The target is RsmD, the 16S rRNA (guanine(966)-N(2))-methyltransferase from Buchnera aphidicola.

Target sequence: MKKKSYKKKRIRIIGGFLKKKLLQVKETLNNRPTTNKKRETLFEWLRDSIKNSNCLDCFAGTGALGIEAISRGANKVLLLENNKMIISYIYKNIFNIPNISAIKIDALKWLKKKGIPYDIIFLDPPFKSNLLQKAISLLEKNNWIKPSSIVYIEKSKKYNLVNIPKSWILKKNTKNKNNEYFLYIKKKI

Starting nanobody, numbered sequentially along the chain: EVQLVESGGGLVQPGGSLRLSCAASGVTSSDYKMGWFRQAPGKGREFVATHINYDGDGRTNYADSVKGRFTISRDNAGNSVYLQMNSLRAEDTAVYYCLFQEYTPSGGRPFDQYWGQGTQVTVSS

Backbone model:
């Protein structure tokens, strides 16, 4: 039996009912998994909000953020990923998990539709700040968030500051050498 | 709006066969996941098999414990999914639940998911 010639990278689900589940991943140019440390920090920030939430993972990549969310008690999780190879790995990781779904689609094309608000949105786009800016604008314009919705943003320090709507209040942030991480909440009224 | 009607459970000897059916009504999407989970006494609900229909492309997946013995299939109209269970064993005894889940939600809303009421499969000599 021939083994595939690819990097075996194992991402472990940290908490919840899928704790210790190993995700199958294939690292590609546009598919960079979050570290365990980053996910641990994010889900500590979300510990009082994640249960029974509807979550949207706009640039799913490995699906690690969305799968962690469902493991921690999110109500429903939708993953968006436009790369055919990457999404085939997402399907291998979620086919046996209720309440989570994945769509092969460009996130901006999806967000141009008239939406229904989500409780928590993850924005971790690959490498380019203009994808992030466009996603933020579409979330606000097209009814994808509501008062008290939470938006998580990961951004490289290499790119210019994006324009954040004034109705989005920064609640948490942190940074490392290369990246910045933000948690915003949409203001009530 | 979606309703699931399960049938085909019963009592069977080890080594025997059963065929479970799950008919869905009220389905408006052509893209969905249907499948089977089971729950034995004192245990959690575990995955058995799925059929995913997305953009005209159907895929099946099986739990390792049932591969080679169970086959999931779908009728041509797409309204029903079946689980053919062969070479049944005592450890297959469980309540079998049908799952229906929209794969591509309409208008970006959270997708809908439904469970059947379950059908008992008992494998006993």
């Amino acid at each position: 039996m021939k083994k595939k010639s690819y990097k075996k990278k194992r991402i472990r689900i940290i908490g919840g009912f899928l704790k210790k589940k190993l995700l199958q991943v294939k690292e590609t140019l546009n598919n960079r998994p979050t570290t365990n440390k980053k996910r641990e920090t994010l889900f500590e920030w979300l510990r009082d909000s994640i249960k029974n939430s509807n979550c949207l993972d706009c640039f799913a990549g490995t699906g690690a953020l969305g799968i962690e969310a469902i493991s921690r008690g999110a109500n429903k999780v939708l993953l968006l990923e436009n790369n055919k190879m990457i999404i085939s790995y997402i399907y291998k990781n979620i086919f046996n998990i209720p309440n989570i779904s994945a769509i092969k689609i460009d996130a901006l094309k999806w967000l141009k539709k008239k939406g229904i608000p989500y409780d928590i949105i993850f924005l971790d786009p690959p490498f380019k700040s203009n994808l992030l800016q466009k996603a933020i604008s579409l979330l606000e314009k097209n009814n994808w968030i509501k008062p008290s919705s939470i938006v998580y943003i990961e951004k490289s320090k290499k790119y210019n500051l994006v324009n954040i709507p004034k109705s989005w209040i920064l609640k948490k942030n942190t940074k490392n050498k290369n990246n910045e991480y933000f948690l915003y909440i949409k203001k009530k009224i | 709006e979606v309703q699931l009607v399960e049938s085909g459970g019963g009592l069977v000897q080890p080594g025997g066969s059963l065929r479970l059916s799950c008919a869905a009504s009220g389905v408006t999407s052509s893209d969905y996941k249907m499948g089977w989970f089971r729950q034995a006494p004192g245990k959690g609900r575990e995955f058995v098999a799925t059929h995913i229909n997305y953009d005209g492309d159907g895929r099946t997946n099986y739990a390792d414990s049932v591969k080679g013995r169970f086959t999931i299939s779908r009728d041509n109209a797409g309204n029903s999914v079946y689980l053919q269970m062969n070479s049944l064993r005592a450890e297959d005894t469980a309540v079998y639940y049908c799952l229906f889940q929209e794969y591509t939600p309409s208008g970006g809303r959270p997708f809908d998911q439904y469970w059947g009421q379950g059908t008992q499969v008992t494998v006993s000599s």

Every structure and binding effect described here is computed, not measured.

Is binding to the target lower or higher after Tyr54→Phe/Phe111→His?

Prediction: Much lower. The binder's Phe111, in CDR3, nestles against target Lys76, Val77, Leu78, Asn99, Ile100 and Ser101 and forms a backbone hydrogen bond with Lys76. The smaller, more polar histidine reaches only Leu78. In CDR2, Phe54 touches target Tyr91 and Lys104 but lacks tyrosine's hydrogen bond to the Lys104 backbone. Either loss could matter.

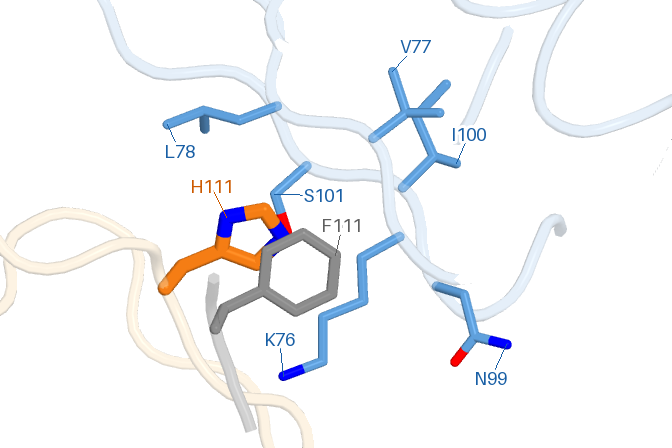
Phe111→His, with the old side chain gray, the new one orange, and target residues Lys76 to Leu78 and Asn99 to Ser101 blue. Each close-up shows one of several predicted models, with close polar atoms joined by dashes; only those that persist from model to model count as bonds in the text.

Does Gln101→Ile reduce binding to the target?

Prediction: Yes, it reduces it. Gln101 in CDR3 hydrogen-bonds to the backbone of target Ile100, which an isoleucine side chain cannot do. Both Ile101 and the binder's Leu99 now rest against target Pro98, but that nonpolar contact apparently fails to compensate.

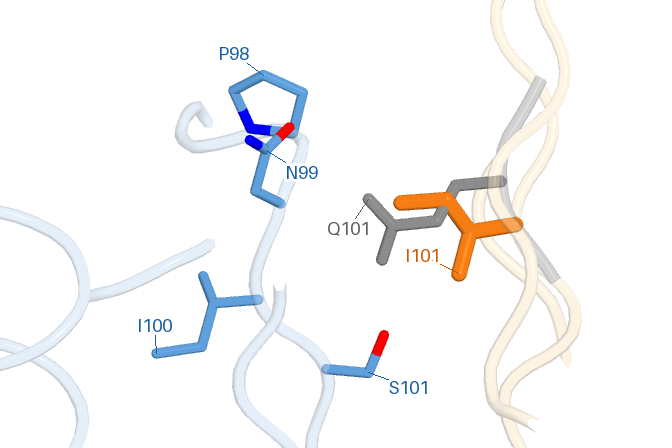
Gln101→Ile beside target Pro98 to Ser101.

If Pro105→Leu were made, would you call the result a stronger or weaker binder?

Prediction: Neither; comparable to before. Proline and leucine at this CDR3 position both lie against target Trp110, so the larger side chain seems to add little.

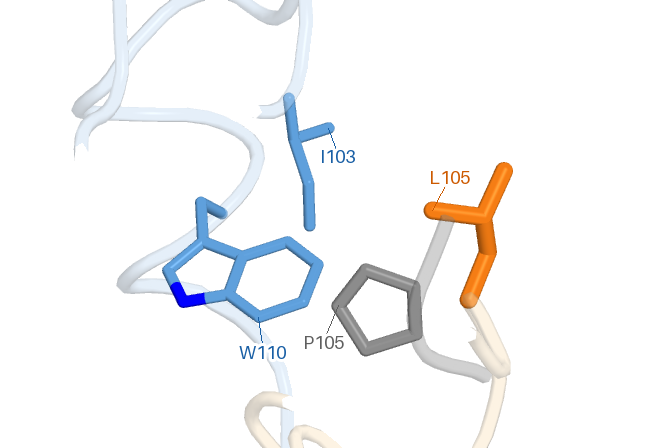
Pro105→Leu near target Ile103 and Trp110, with the old binder overlaid on the new pose.

What happens to binding if we go with Gly107→Phe/Phe111→Tyr?

Prediction: Binding gets much weaker. Tyr111 gains hydrogen bonds to the backbone of target Asn99 and Ile100 but loses Val77, Leu78 and the backbone bond with Lys76. Its hydroxyl may pull the ring out of place. Phe107, however, also puts bulk against target Lys113 and Lys114 where glycine only grazed the surface, so the cause is uncertain.

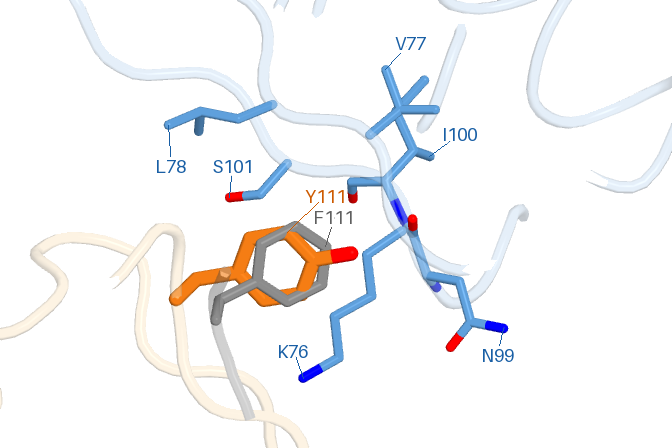
Phe111→Tyr among target Lys76 to Leu78 and Asn99 to Ser101.

What is the net effect on binding when the parent sequence is altered to give the Thr104→Asn/Phe111→Glu variant?

Prediction: A net loss. Neither residue at binder position 104 holds a steady contact. Glu111 hydrogen-bonds to target Tyr118 and still touches Lys76 and Leu78, but lets go of Val77 and Asn99 through Ser101. A carboxylate plausibly suits this partly hydrophobic site poorly, and a new salt bridge between binder Asp55 and target Lys84 does not rescue the pair.

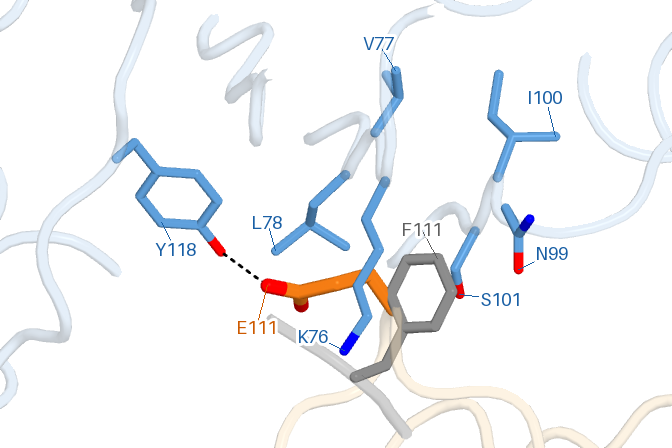
Phe111→Glu with target Lys76 to Leu78, Asn99 to Ser101, and Tyr118.

Suppose Pro110→Leu were introduced into the binder. What would happen to its binding?

Prediction: It would likely improve. Leucine keeps proline's contacts with target Asn54 and Tyr118 and extends to Lys76 and Ile116, probably filling this patch more completely. Next door in CDR3, Arg109 gains contacts with target Trp110 and Lys113 and a backbone hydrogen bond to Tyr118. Leu110 joins the parent sequence.

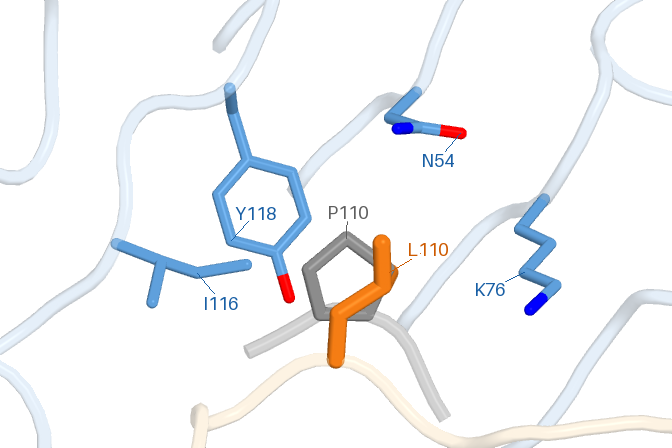
Pro110→Leu amid target Asn54, Lys76, Ile116 and Tyr118.

Does binding end up lower or higher after Tyr103→Arg/Phe111→Lys?

Prediction: Much lower. The variant has no reliably modelled position on the target, so its contacts cannot be read. In the parent sequence, Tyr103 touches target Tyr91 and bonds through its backbone to Ser101. Swapping two aromatic rings for positive charges may be unwelcome on this lysine-rich target, particularly beside Lys76.

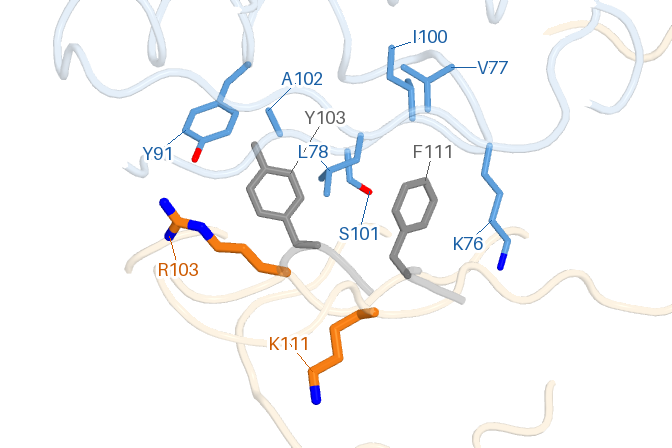
Phe111→Lys/Tyr103→Arg with target Lys76 to Leu78, Tyr91, and Ile100 to Ala102.

Does Pro105→Ala/Arg109→Tyr reduce binding?

Prediction: Yes, it does. Tyr109 keeps arginine's contacts, adds target Lys114 and removes a positive charge near target Lys113, all of which looks favorable. Ala105 gives up only faint contacts, though binder Gln101 also loses a hydrogen bond to the Asn99 backbone. Removing proline might loosen the loop, but the contacts offer no clear explanation.

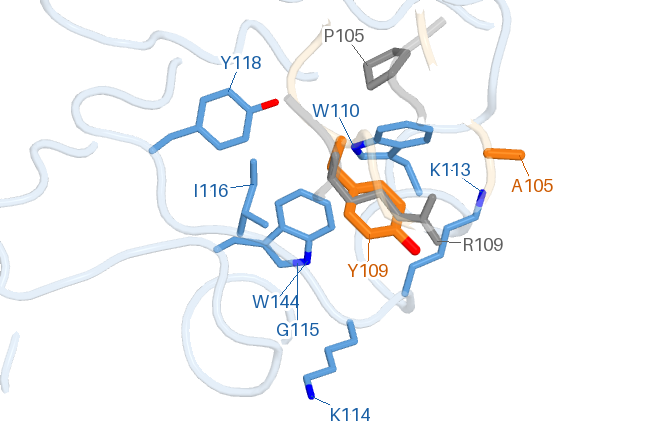
Arg109→Tyr/Pro105→Ala near target Trp110, Lys113 to Ile116, Tyr118 and Trp144.

With Pro105→Tyr/Leu110→Glu, would you call the result a stronger or weaker binder?

Prediction: Weaker. Glu110 forms a salt bridge with target Lys76 but abandons leucine's contacts with Asn54, Ile116 and Tyr118. Tyr105 only brushes target Lys113, and binder Gln101 again loses its bond to Asn99. An exposed salt bridge may be worth less than the lost packing, although the two substitutions cannot be separated.

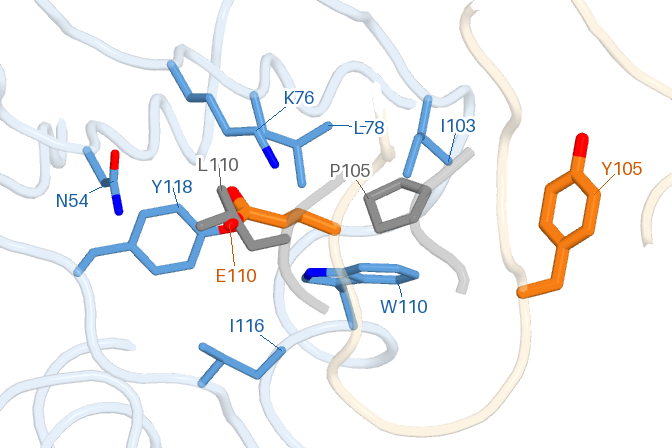
Leu110→Glu/Pro105→Tyr with target Asn54, Lys76, Leu78, Ile103, Trp110, Ile116 and Tyr118.

What happens to binding if we go with Thr104→Ile?

Prediction: Nothing really; it's roughly unchanged. Threonine touches target Ile103, whereas isoleucine finds no lasting partner. Binder Arg109 shifts from target Trp110 and Lys113 to Ile116, and Gln101 loses its Asn99 bond at no evident cost, so that bond alone probably does not explain the previous two results.

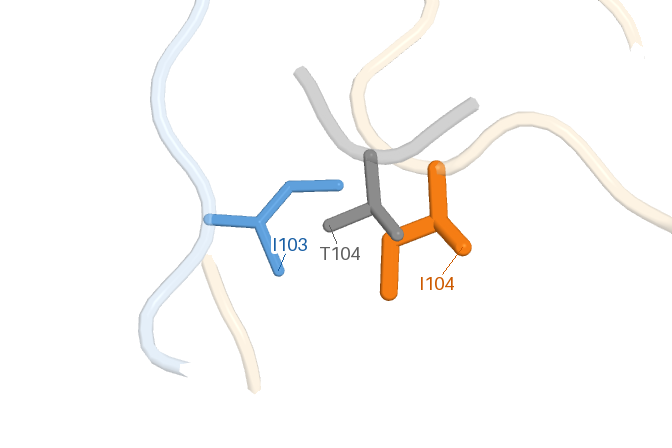
Thr104→Ile next to target Ile103.

What is the net effect on binding of the Tyr103→Glu/Phe111→Asn variant?

Prediction: A net loss. Asn111 hydrogen-bonds to target Ser101 and the Val77 backbone but covers far less surface than phenylalanine. Glu103 touches Ser101 while losing tyrosine's backbone bond to it and the contact with Tyr91. Binder Gln101 and Glu102 also bond to Ser101, yet these polar gains seem unable to replace what is lost.

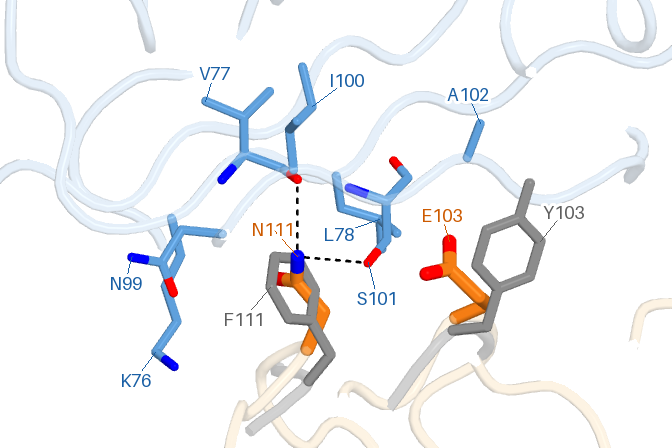
Phe111→Asn/Tyr103→Glu with target Lys76 to Leu78 and Asn99 to Ala102.

Suppose Gln113→Leu were introduced. What would happen to binding?

Prediction: Probably little change at all. Leucine at this CDR3 position still lies against target Pro98 and Asn99 but gives up glutamine's hydrogen bonds to Asn99. Those bonds appear dispensable, as do binder Arg109's contacts with Trp110, Lys113 and Tyr118, which also vanish. The parent sequence keeps glutamine.

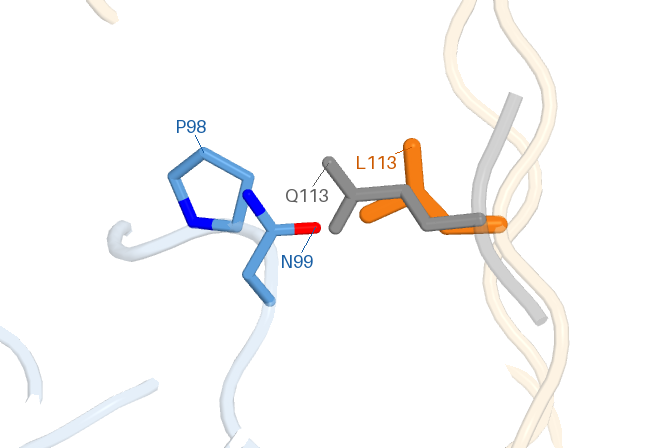
Gln113→Leu against target Pro98 and Asn99.

Is binding lower or higher after Ile52→Glu/Tyr103→Val?

Prediction: Higher. Val103 keeps the backbone hydrogen bond to target Ser101 but no longer reaches Tyr91, while Glu52 in CDR2 all but loses isoleucine's contact with target Phe95. These losses do not explain the gain. Valine's preference for an extended backbone might help, as might added negative charge near a basic target. Both substitutions enter the parent sequence.

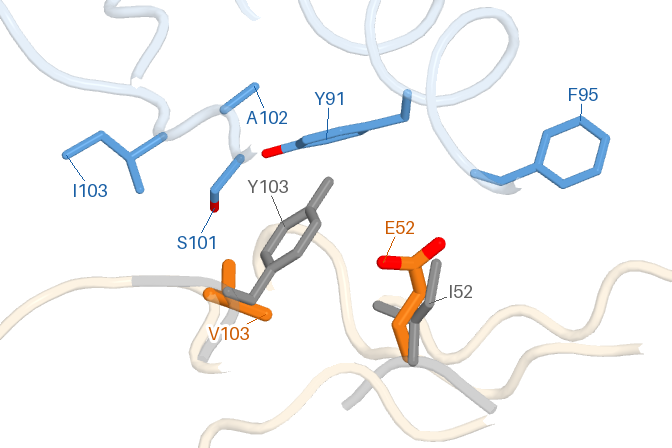
Tyr103→Val/Ile52→Glu with target Tyr91, Phe95, and Ser101 to Ile103.

Does Asn53→Arg/Gln113→Leu reduce binding to the target?

Prediction: No, it increases it. Leu113 trades a hydrogen bond to target Asn99 for close contact with Pro98 and Asn99. Position 53 has no steady contact before or after, but CDR2 engages more: Tyr54 meets target Ile103 and regains its bond to the Lys104 backbone, and Arg59 reaches Tyr91. Binder Lys33, meanwhile, loses its bonds to the target backbone. Leu113 alone was neutral in an earlier parent sequence, so Arg53 may act indirectly, or the combination may matter. Both are carried forward.

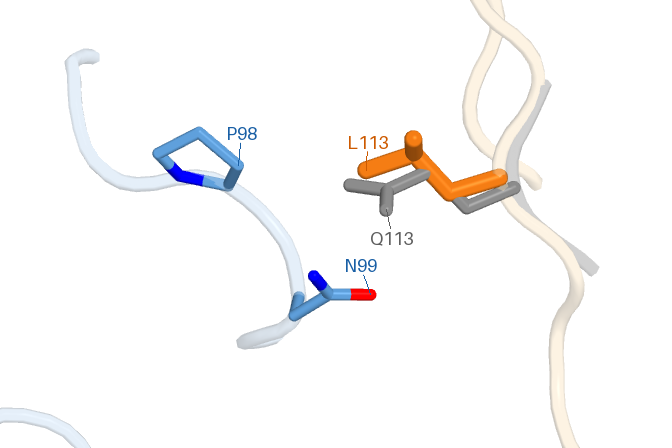
Gln113→Leu beside target Pro98 and Asn99.

If Gln101→Leu were made, would you call the result a stronger or weaker binder?

Prediction: Much weaker. Glutamine here hydrogen-bonds to the backbone of target Asn99 and Ile100, whereas leucine only skims Pro98, Ile100 and Ser101. Binder Tyr54 also loses its bond to Lys104, and Thr104 and Pro105 slip off target Trp110 and Leu78. As with isoleucine, the likely problem is that the target backbone loses its polar partner.

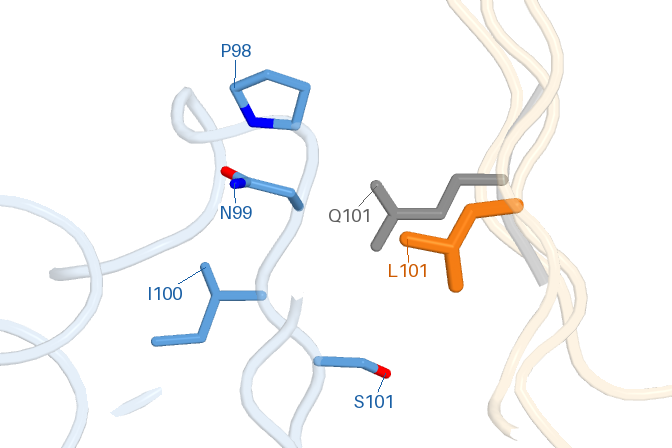
Gln101→Leu alongside target Pro98 to Ser101.

The best design carries Ile52→Glu/Asn53→Arg/Tyr103→Val/Pro110→Leu/Gln113→Leu. It has a confidently modelled interface and is predicted to bind far better than the starting nanobody.

Final sequence: EVQLVESGGGLVQPGGSLRLSCAASGVTSSDYKMGWFRQAPGKGREFVATHERYDGDGRTNYADSVKGRFTISRDNAGNSVYLQMNSLRAEDTAVYYCLFQEVTPSGGRLFDLYWGQGTQVTVSS

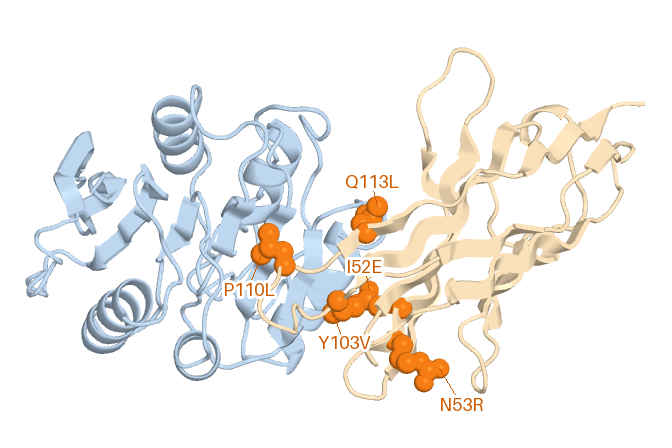
The final complex, with the target pale blue, the binder pale orange, and side chains that differ from the start as orange spheres.

Against this target, the predictions favor a CDR3 that combines backbone hydrogen bonds with well-fitted nonpolar side chains. They favor glutamine at binder position 101, bonding to the backbone of target Asn99 and Ile100, and phenylalanine at 111, between the Lys76 to Leu78 and Asn99 to Ser101 stretches. Every replacement of Phe111 fared worse, though each came with a second substitution. Leucine at 110, against target Asn54, Lys76, Ile116 and Tyr118, is the only gain traced to a single substitution.

Around that core, the favored design keeps Val103's backbone bond to target Ser101, Tyr54's bond to Lys104, and Asp112's salt bridge with Lys76. Its framework residues Phe37, Phe47, Asn61 and Trp115 cover target Phe95, Asn96 and Pro98. Binder positions 104, 105 and 113 each tolerate an aliphatic substitution. The predictions argue against aliphatic side chains at 101, and against trading the nonpolar fit at 110 or 111 for charges or extra hydrogen bonds.